# Tuning a minibinder against an archaeal proteasome assembly chaperone

How does a small protein grip a surface that is both oily and charged? Our target, a proteasome assembly chaperone family protein from a Thorarchaeota archaeon, offers a helical site where isoleucine, methionine and proline lie among arginines and glutamates. A binder has to cover the nonpolar groups without cutting the charged ones off from water or a suitable partner.

The target sequence, possibly a single domain of the protein, is: MEDINDFEMTSSRGPIKFRVMHLENGLVVFISGGSGFRLGPTVVSIPASQYRSSPTSTGLLGSEPDSIMVRIMAERIAAWTNRACMVVATVNDLDRELTMEILNALRDHLLT

The starting 64-residue minibinder is: MLTISDVEKMDIEQLRIAIDEIRKGLVAMGLDPSVSMKEFNKAVKHNVKVINRAKKLLAEKLAQ

Co-folded model of the target and the binder:
Amino acid sequence: MEDINDFEMTSSRGPIKFRVMHLENGLVVFISGGSGFRLGPTVVSIPASQYRSSPTSTGLLGSEPDSIMVRIMAERIAAWTNRACMVVATVNDLDRELTMEILNALRDHLLT
Amino acid sequence: MLTISDVEKMDIEQLRIAIDEIRKGLVAMGLDPSVSMKEFNKAVKHNVKVINRAKKLLAEKLAQ
Repeated sequence: MEDINDFEMTSSRGPIKFRVMHLENGLVVFISGGSGFRLGPTVVSIPASQYRSSPTSTGLLGSEPDSIMVRIMAERIAAWTNRACMVVATVNDLDRELTMEILNALRDHLLT
Repeated sequence: MLTISDVEKMDIEQLRIAIDEIRKGLVAMGLDPSVSMKEFNKAVKHNVKVINRAKKLLAEKLAQ
């Protein structure tokens, strides 16, 4: 059984690789702009509940600017799937434009 | 918008809340299509400095 799905996209800044791992209680998404997957900026997000109107997220590794972009991704994915989501992203010069390109590709993959 | 001066006056609990609220605000701005890239980048530049100072102060207070 394959609980791990790899795919790629072509972004405005070059190829981006994805590895999506489905766990019993959530998912882990690795995102790389390089040749392989590496540890790096990481955020875990839990979707909002009936008693908490906003999602909760916690970040590891990386500087605060990178952490904000990765947090945006993790919170969106958790909301789309209604599951806890861990995002590990190693992408150079990650800004809002590239973040939205990545999210569109992930939405297409996860929801279709 | 909180400043460096504002966080210098905060206790541990206030610092934790401020860091969390700033991060939430930046994420909301990043997802808001009416916020330009220029506005968002400016907010990130300022608020990351405030967060980093708040985190340093928090670590110092917790070490005492």

The binder meets the site with its second and third helices and the loop between them. All structures and binding effects described here come from computation, not from laboratory measurement. Each trial makes one substitution in the template, meaning the best design so far, and is judged against it.

## L62E

What happens when Leu62, near the end of the binder's third helix, becomes glutamate? The leucine makes no lasting contact with the target.

The substitution is predicted to be tolerated, and the template is unchanged. Glu62 also stays clear of the target, which probably explains why the new charge makes little difference.

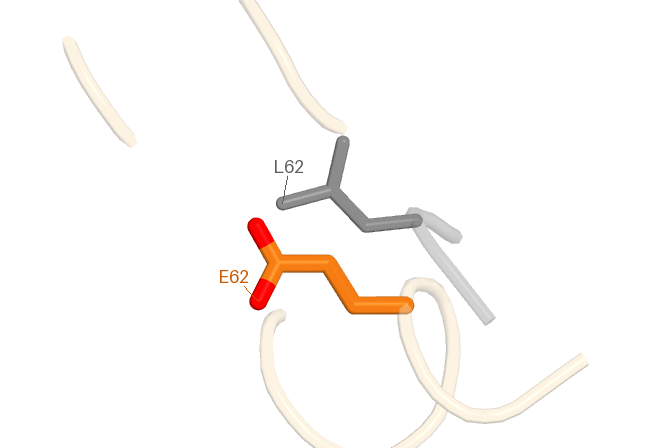
L62E has no target residue near enough to draw; in the close-ups, old side chains are gray, new ones orange and target residues blue. Only one of the repeated predictions is pictured each time, with dashes for its possible hydrogen bonds; some don't hold up in repeat predictions, and the text doesn't count them.

## V44F

How does phenylalanine fare in place of the binder's Val44? This valine, in the third helix, rests against the target's Pro65.

The modelled interaction gets much stronger, and V44F joins the template. Phe44 keeps Pro65 and also reaches the target's Ile68 and Met69, so the ring likely covers a nonpolar patch that valine is too short to span. Elsewhere in the binder, Met29 gains a backbone hydrogen bond to the target's Arg96, and Val48 loses touch with the target's Glu64.

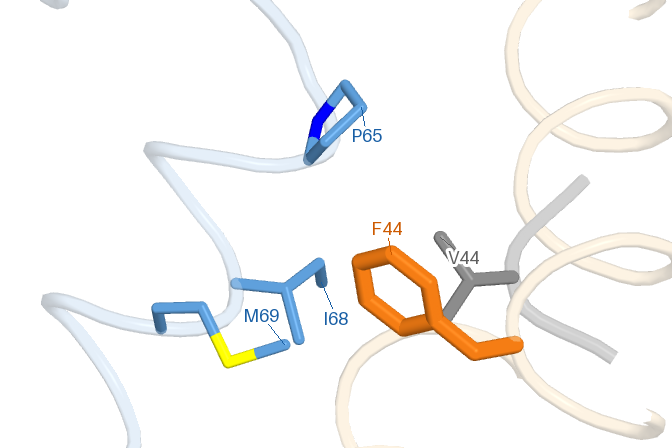
V44F with the target's Pro65, Ile68 and Met69.

## M29Q

What does glutamine do at the binder's Met29? This second-helix residue bonds to the target's Arg96 through its backbone.

The substitution is predicted to be damaging, so methionine stays. Gln29 makes the same backbone hydrogen bond, and the contacts do not explain the loss.

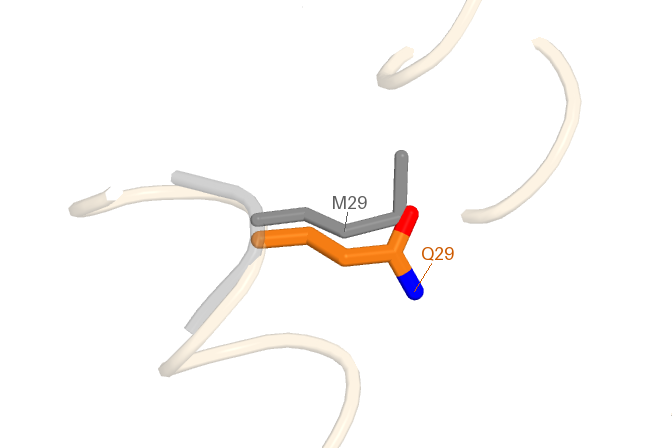
M29Q, with no target residue close enough to be drawn.

## R23H

How does histidine compare with the binder's Arg23? From the second helix, the arginine forms a salt bridge with the target's Glu64 and lies against Ile68, though it also sits near the like-charged Arg71.

The modelled interaction gets much weaker, and the template keeps arginine. His23 hydrogen-bonds to Glu64 and touches Arg71, while the binder's Asn52 comes into contact with Glu64. The salt bridge and the Ile68 contact are gone, however. Arginine's reach and charge seem to outweigh any repulsion from Arg71.

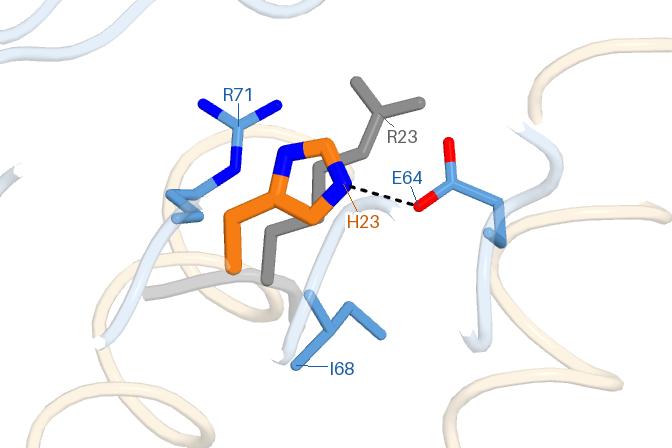
R23H with the target's Glu64, Ile68 and Arg71.

## R23T

And what about threonine at position 23? It replaces the same arginine, with its links to the target's Glu64 and Ile68.

This substitution is predicted to be severely damaging and is dropped. No reliable bound arrangement emerges, so there are no new contacts to read. Like histidine, threonine probably lacks the length and positive charge that suit this spot.

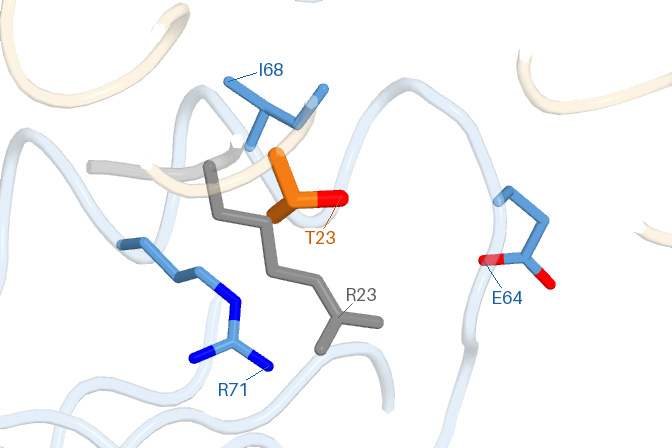
R23T alongside the target's Glu64, Ile68 and Arg71.

## L31Q

What follows when the binder's Leu31 becomes glutamine? At the end of the second helix, the leucine leans on the target's Ile72 and Arg76.

Predicted binding hardly moves, and Leu31 remains. Gln31 keeps those contacts and adds a hydrogen bond to Arg76. The new bond may simply offset the cost of putting a polar group beside Ile72.

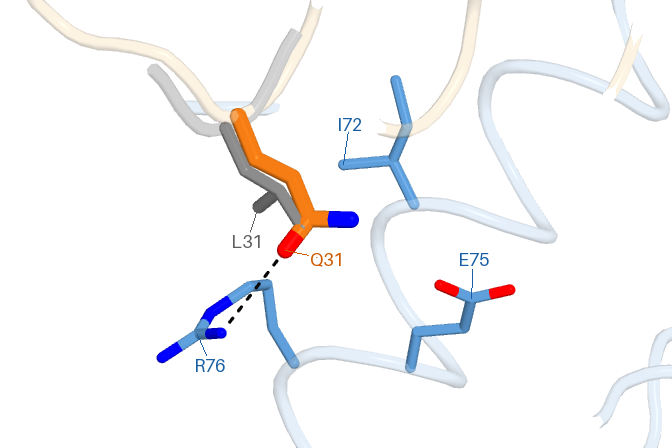
L31Q with the target's Ile72, Glu75 and Arg76.

## M37N

How does the interface respond to asparagine in place of the binder's Met37? The methionine, early in the third helix, lies along the target's Arg96 and Glu97.

The substitution is predicted to be advantageous, and the template now carries both V44F and M37N. Asn37 gives up methionine's packing and hydrogen-bonds to Arg96. A short side chain with an oxygen to offer arginine appears to suit this charged corner better than a long, greasy one.

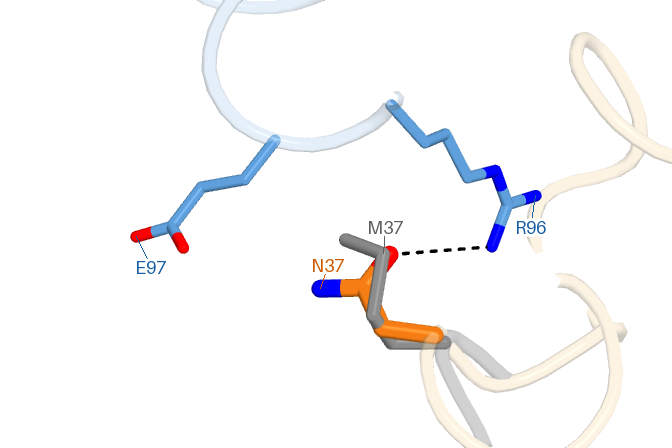
M37N with the target's Arg96 and Glu97.

## F44Q

What is the effect of glutamine at the binder's Phe44? The ring currently covers the target's Pro65, Ile68 and Met69.

The modelled interaction gets weaker, so Phe44 is retained. Gln44 only grazes those residues, although the binder's Val48 regains contact with the target's Glu64. A slim, polar side chain is probably a poor cover for this nonpolar patch.

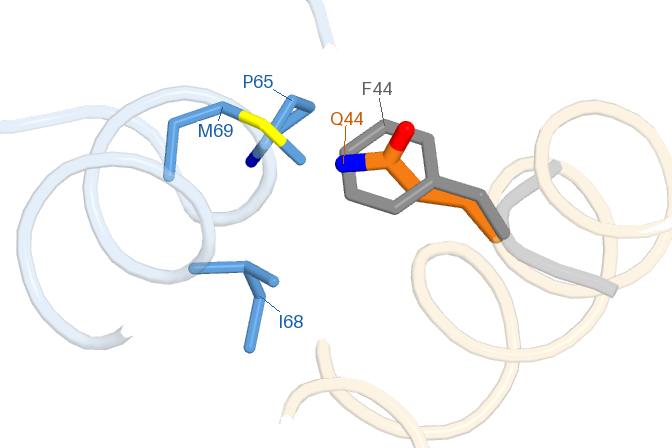
F44Q with the target's Pro65, Ile68 and Met69.

## G30D

What does aspartate bring to the binder's Gly30? The glycine sits near the end of the second helix, where its backbone hydrogen-bonds to the target's Arg96.

A large loss is predicted, and glycine stays. The variant cannot be placed on the target with confidence. Aspartate might seem a natural match for the nearby arginines, but the backbone may approach so closely that a side chain has little room.

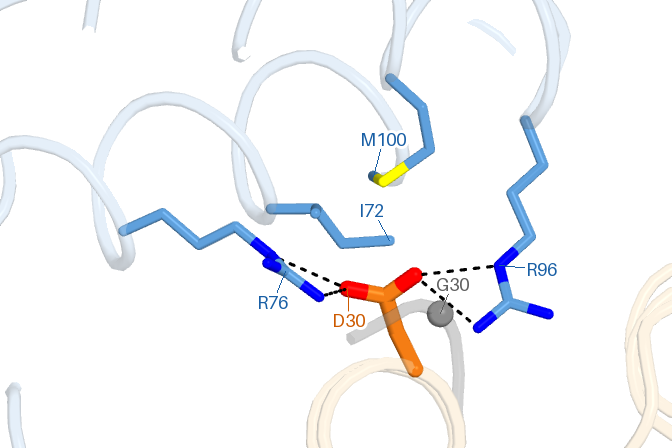
G30D with the target's Ile72, Arg76, Arg96 and Met100.

## V27F

How does phenylalanine perform at the binder's Val27? In the template, this second-helix valine nestles against the target's Arg71, Ile72 and Glu75.

The substitution is predicted to be highly damaging and is not kept. The model finds no convincing way to seat the binder. Valine may already fill the available space, so the same swap that helps at position 44 would crowd the helices here.

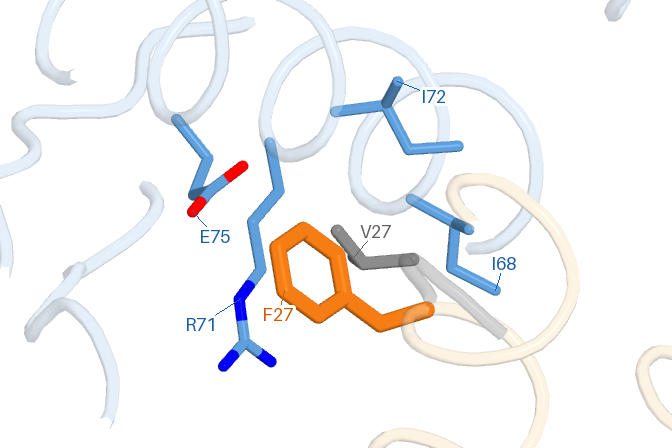
V27F with the target's Ile68, Arg71, Ile72 and Glu75.

## V35K

What happens if the binder's Val35 becomes lysine? This loop residue makes a backbone hydrogen bond to the target's Arg96.

The modelled interaction gets far weaker, leaving valine in the template. The variant's position on the target is uncertain, so any reason is tentative. Lysine could bring positive charge too near Arg96, or disturb the loop shape that presents the backbone to it.

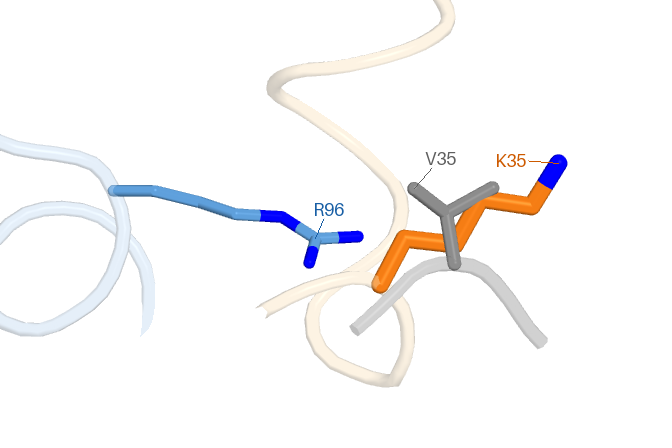
V35K, laid onto the template's pose, with the target's Arg96.

## F44S

How does serine compare with the binder's Phe44? Once more, the side chain being replaced is the ring over the target's Pro65, Ile68 and Met69.

Serine is predicted to be very damaging and is discarded. It makes no persistent contact with the target, and the return of the binder's Val48 to the target's Glu64 does not compensate. Taken together, valine, glutamine, serine and phenylalanine suggest that this position rewards both bulk and nonpolar character.

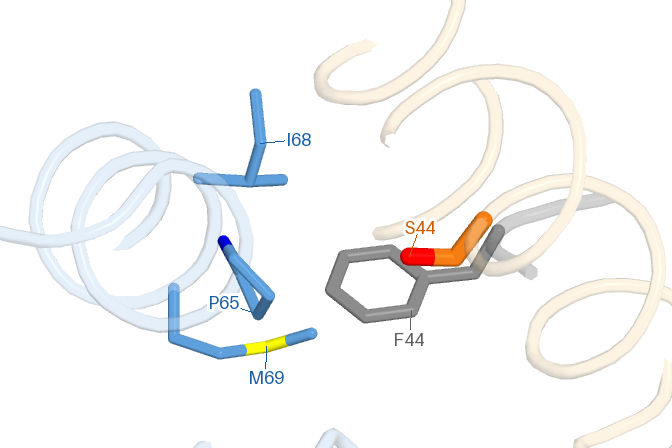
F44S with the target's Pro65, Ile68 and Met69.

## L26Q

What changes with glutamine at the binder's Leu26? The leucine projects from the second helix onto the target's Ile68.

The substitution is predicted to be tolerated, with no clear gain, so Leu26 stays. Gln26 still touches Ile68. Meanwhile, the binder's Arg23 loses Ile68 and its Phe40 picks up the target's Ile72, small rearrangements that may cancel out.

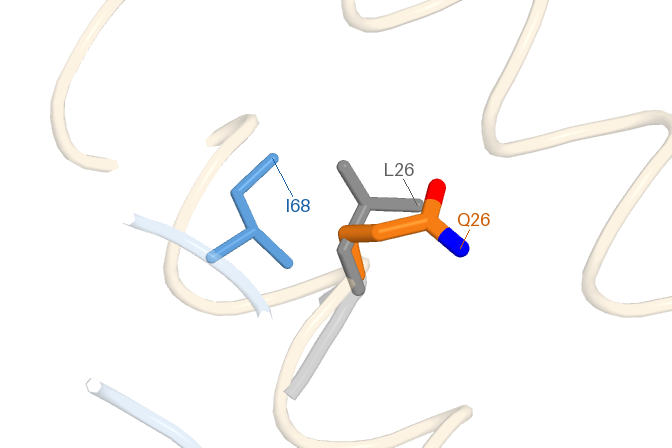
L26Q with the target's Ile68.

## K55Q

How does glutamine fare at the binder's Lys55? From the third helix, the lysine forms a salt bridge with the target's Glu64.

The modelled interaction gets weaker, and lysine keeps its place. Gln55 still touches Glu64 but has no charge to pair with it. As at position 23, the loss suggests that this glutamate favors positive partners.

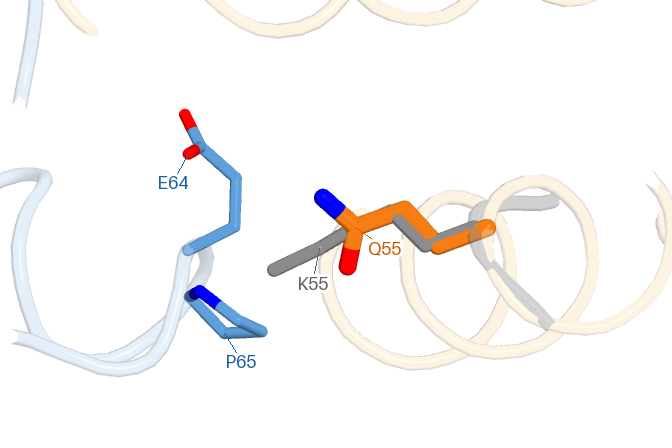
K55Q with the target's Glu64 and Pro65.

## F40D

What does aspartate do in place of the binder's Phe40? This third-helix ring lies against the target's Met69 and Arg96.

The predicted damage is large, so the template keeps phenylalanine. No dependable complex is obtained. Although aspartate could in principle pair with Arg96, it removes a broad packing surface and probably puts a charge against nonpolar Met69.

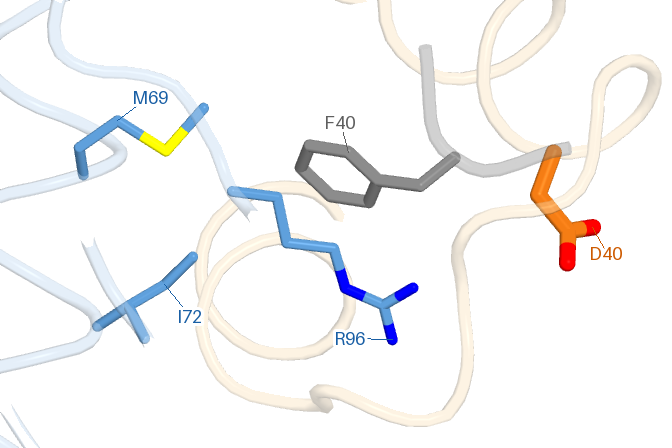
F40D, laid onto the template's pose, with the target's Met69, Ile72 and Arg96.

## N37D

How does aspartate compare with the binder's Asn37? The two are nearly the same shape, and the asparagine hydrogen-bonds to the target's Arg96.

The modelled interaction is essentially unchanged, and Asn37 remains. Asp37 forms a salt bridge with Arg96, but the added attraction may be balanced by the cost of shedding water or by the target's nearby Glu97. Either short polar side chain appears to serve.

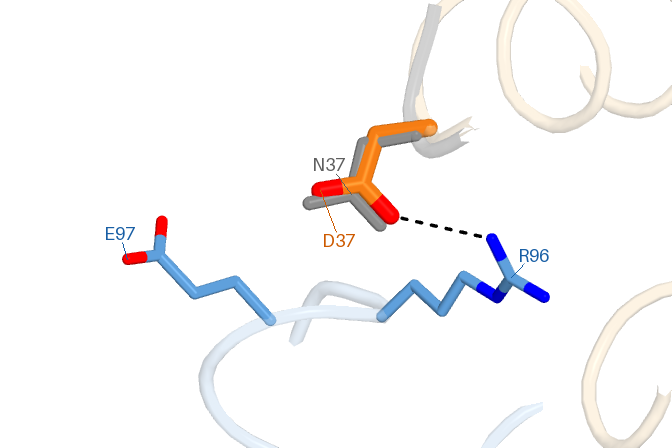
N37D with the target's Arg96 and Glu97.

## The resulting design

The best design carries V44F and M37N. It is predicted to bind far better than the starting minibinder, and its interface is modelled with confidence.

Its sequence is: MLTISDVEKMDIEQLRIAIDEIRKGLVAMGLDPSVSNKEFNKAFKHNVKVINRAKKLLAEKLAQ

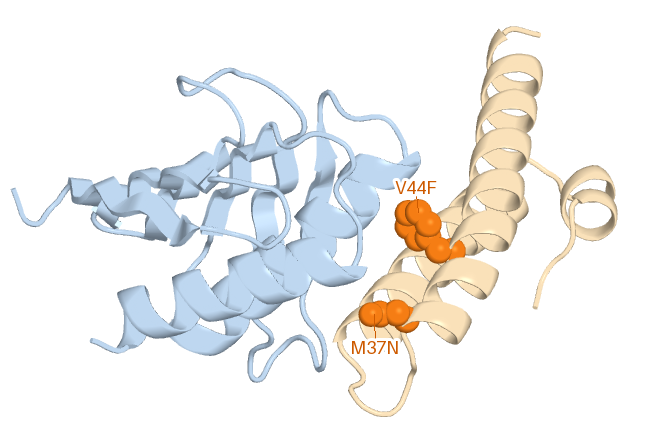
The whole final complex, with the target pale blue, the binder pale orange and the side chains that differ from the start as orange spheres.

## What this target wants from a binder

The predictions favor large nonpolar side chains over the target's oily patch: Phe44 on Pro65, Ile68 and Met69, with Phe40 beside it on Met69 and Arg96. The target's Glu64 is best met by long, positive side chains, here the binder's Arg23 and Lys55.

Around the target's Arg96, the models favor backbone hydrogen bonds from the binder's Met29, Gly30, Asp32, Val35 and Ser36, together with asparagine or aspartate at position 37. The binder also seems to need a compact residue such as valine at 27 and glycine at 30. Positions 26 and 31 accept glutamine, and the distant position 62 accepts glutamate.

The predictions argue against polar replacements for either phenylalanine, removing the positive charges facing Glu64, and adding bulk at 27. They also disfavor aspartate at 30, lysine at 35 and, for reasons that are unclear, glutamine at 29.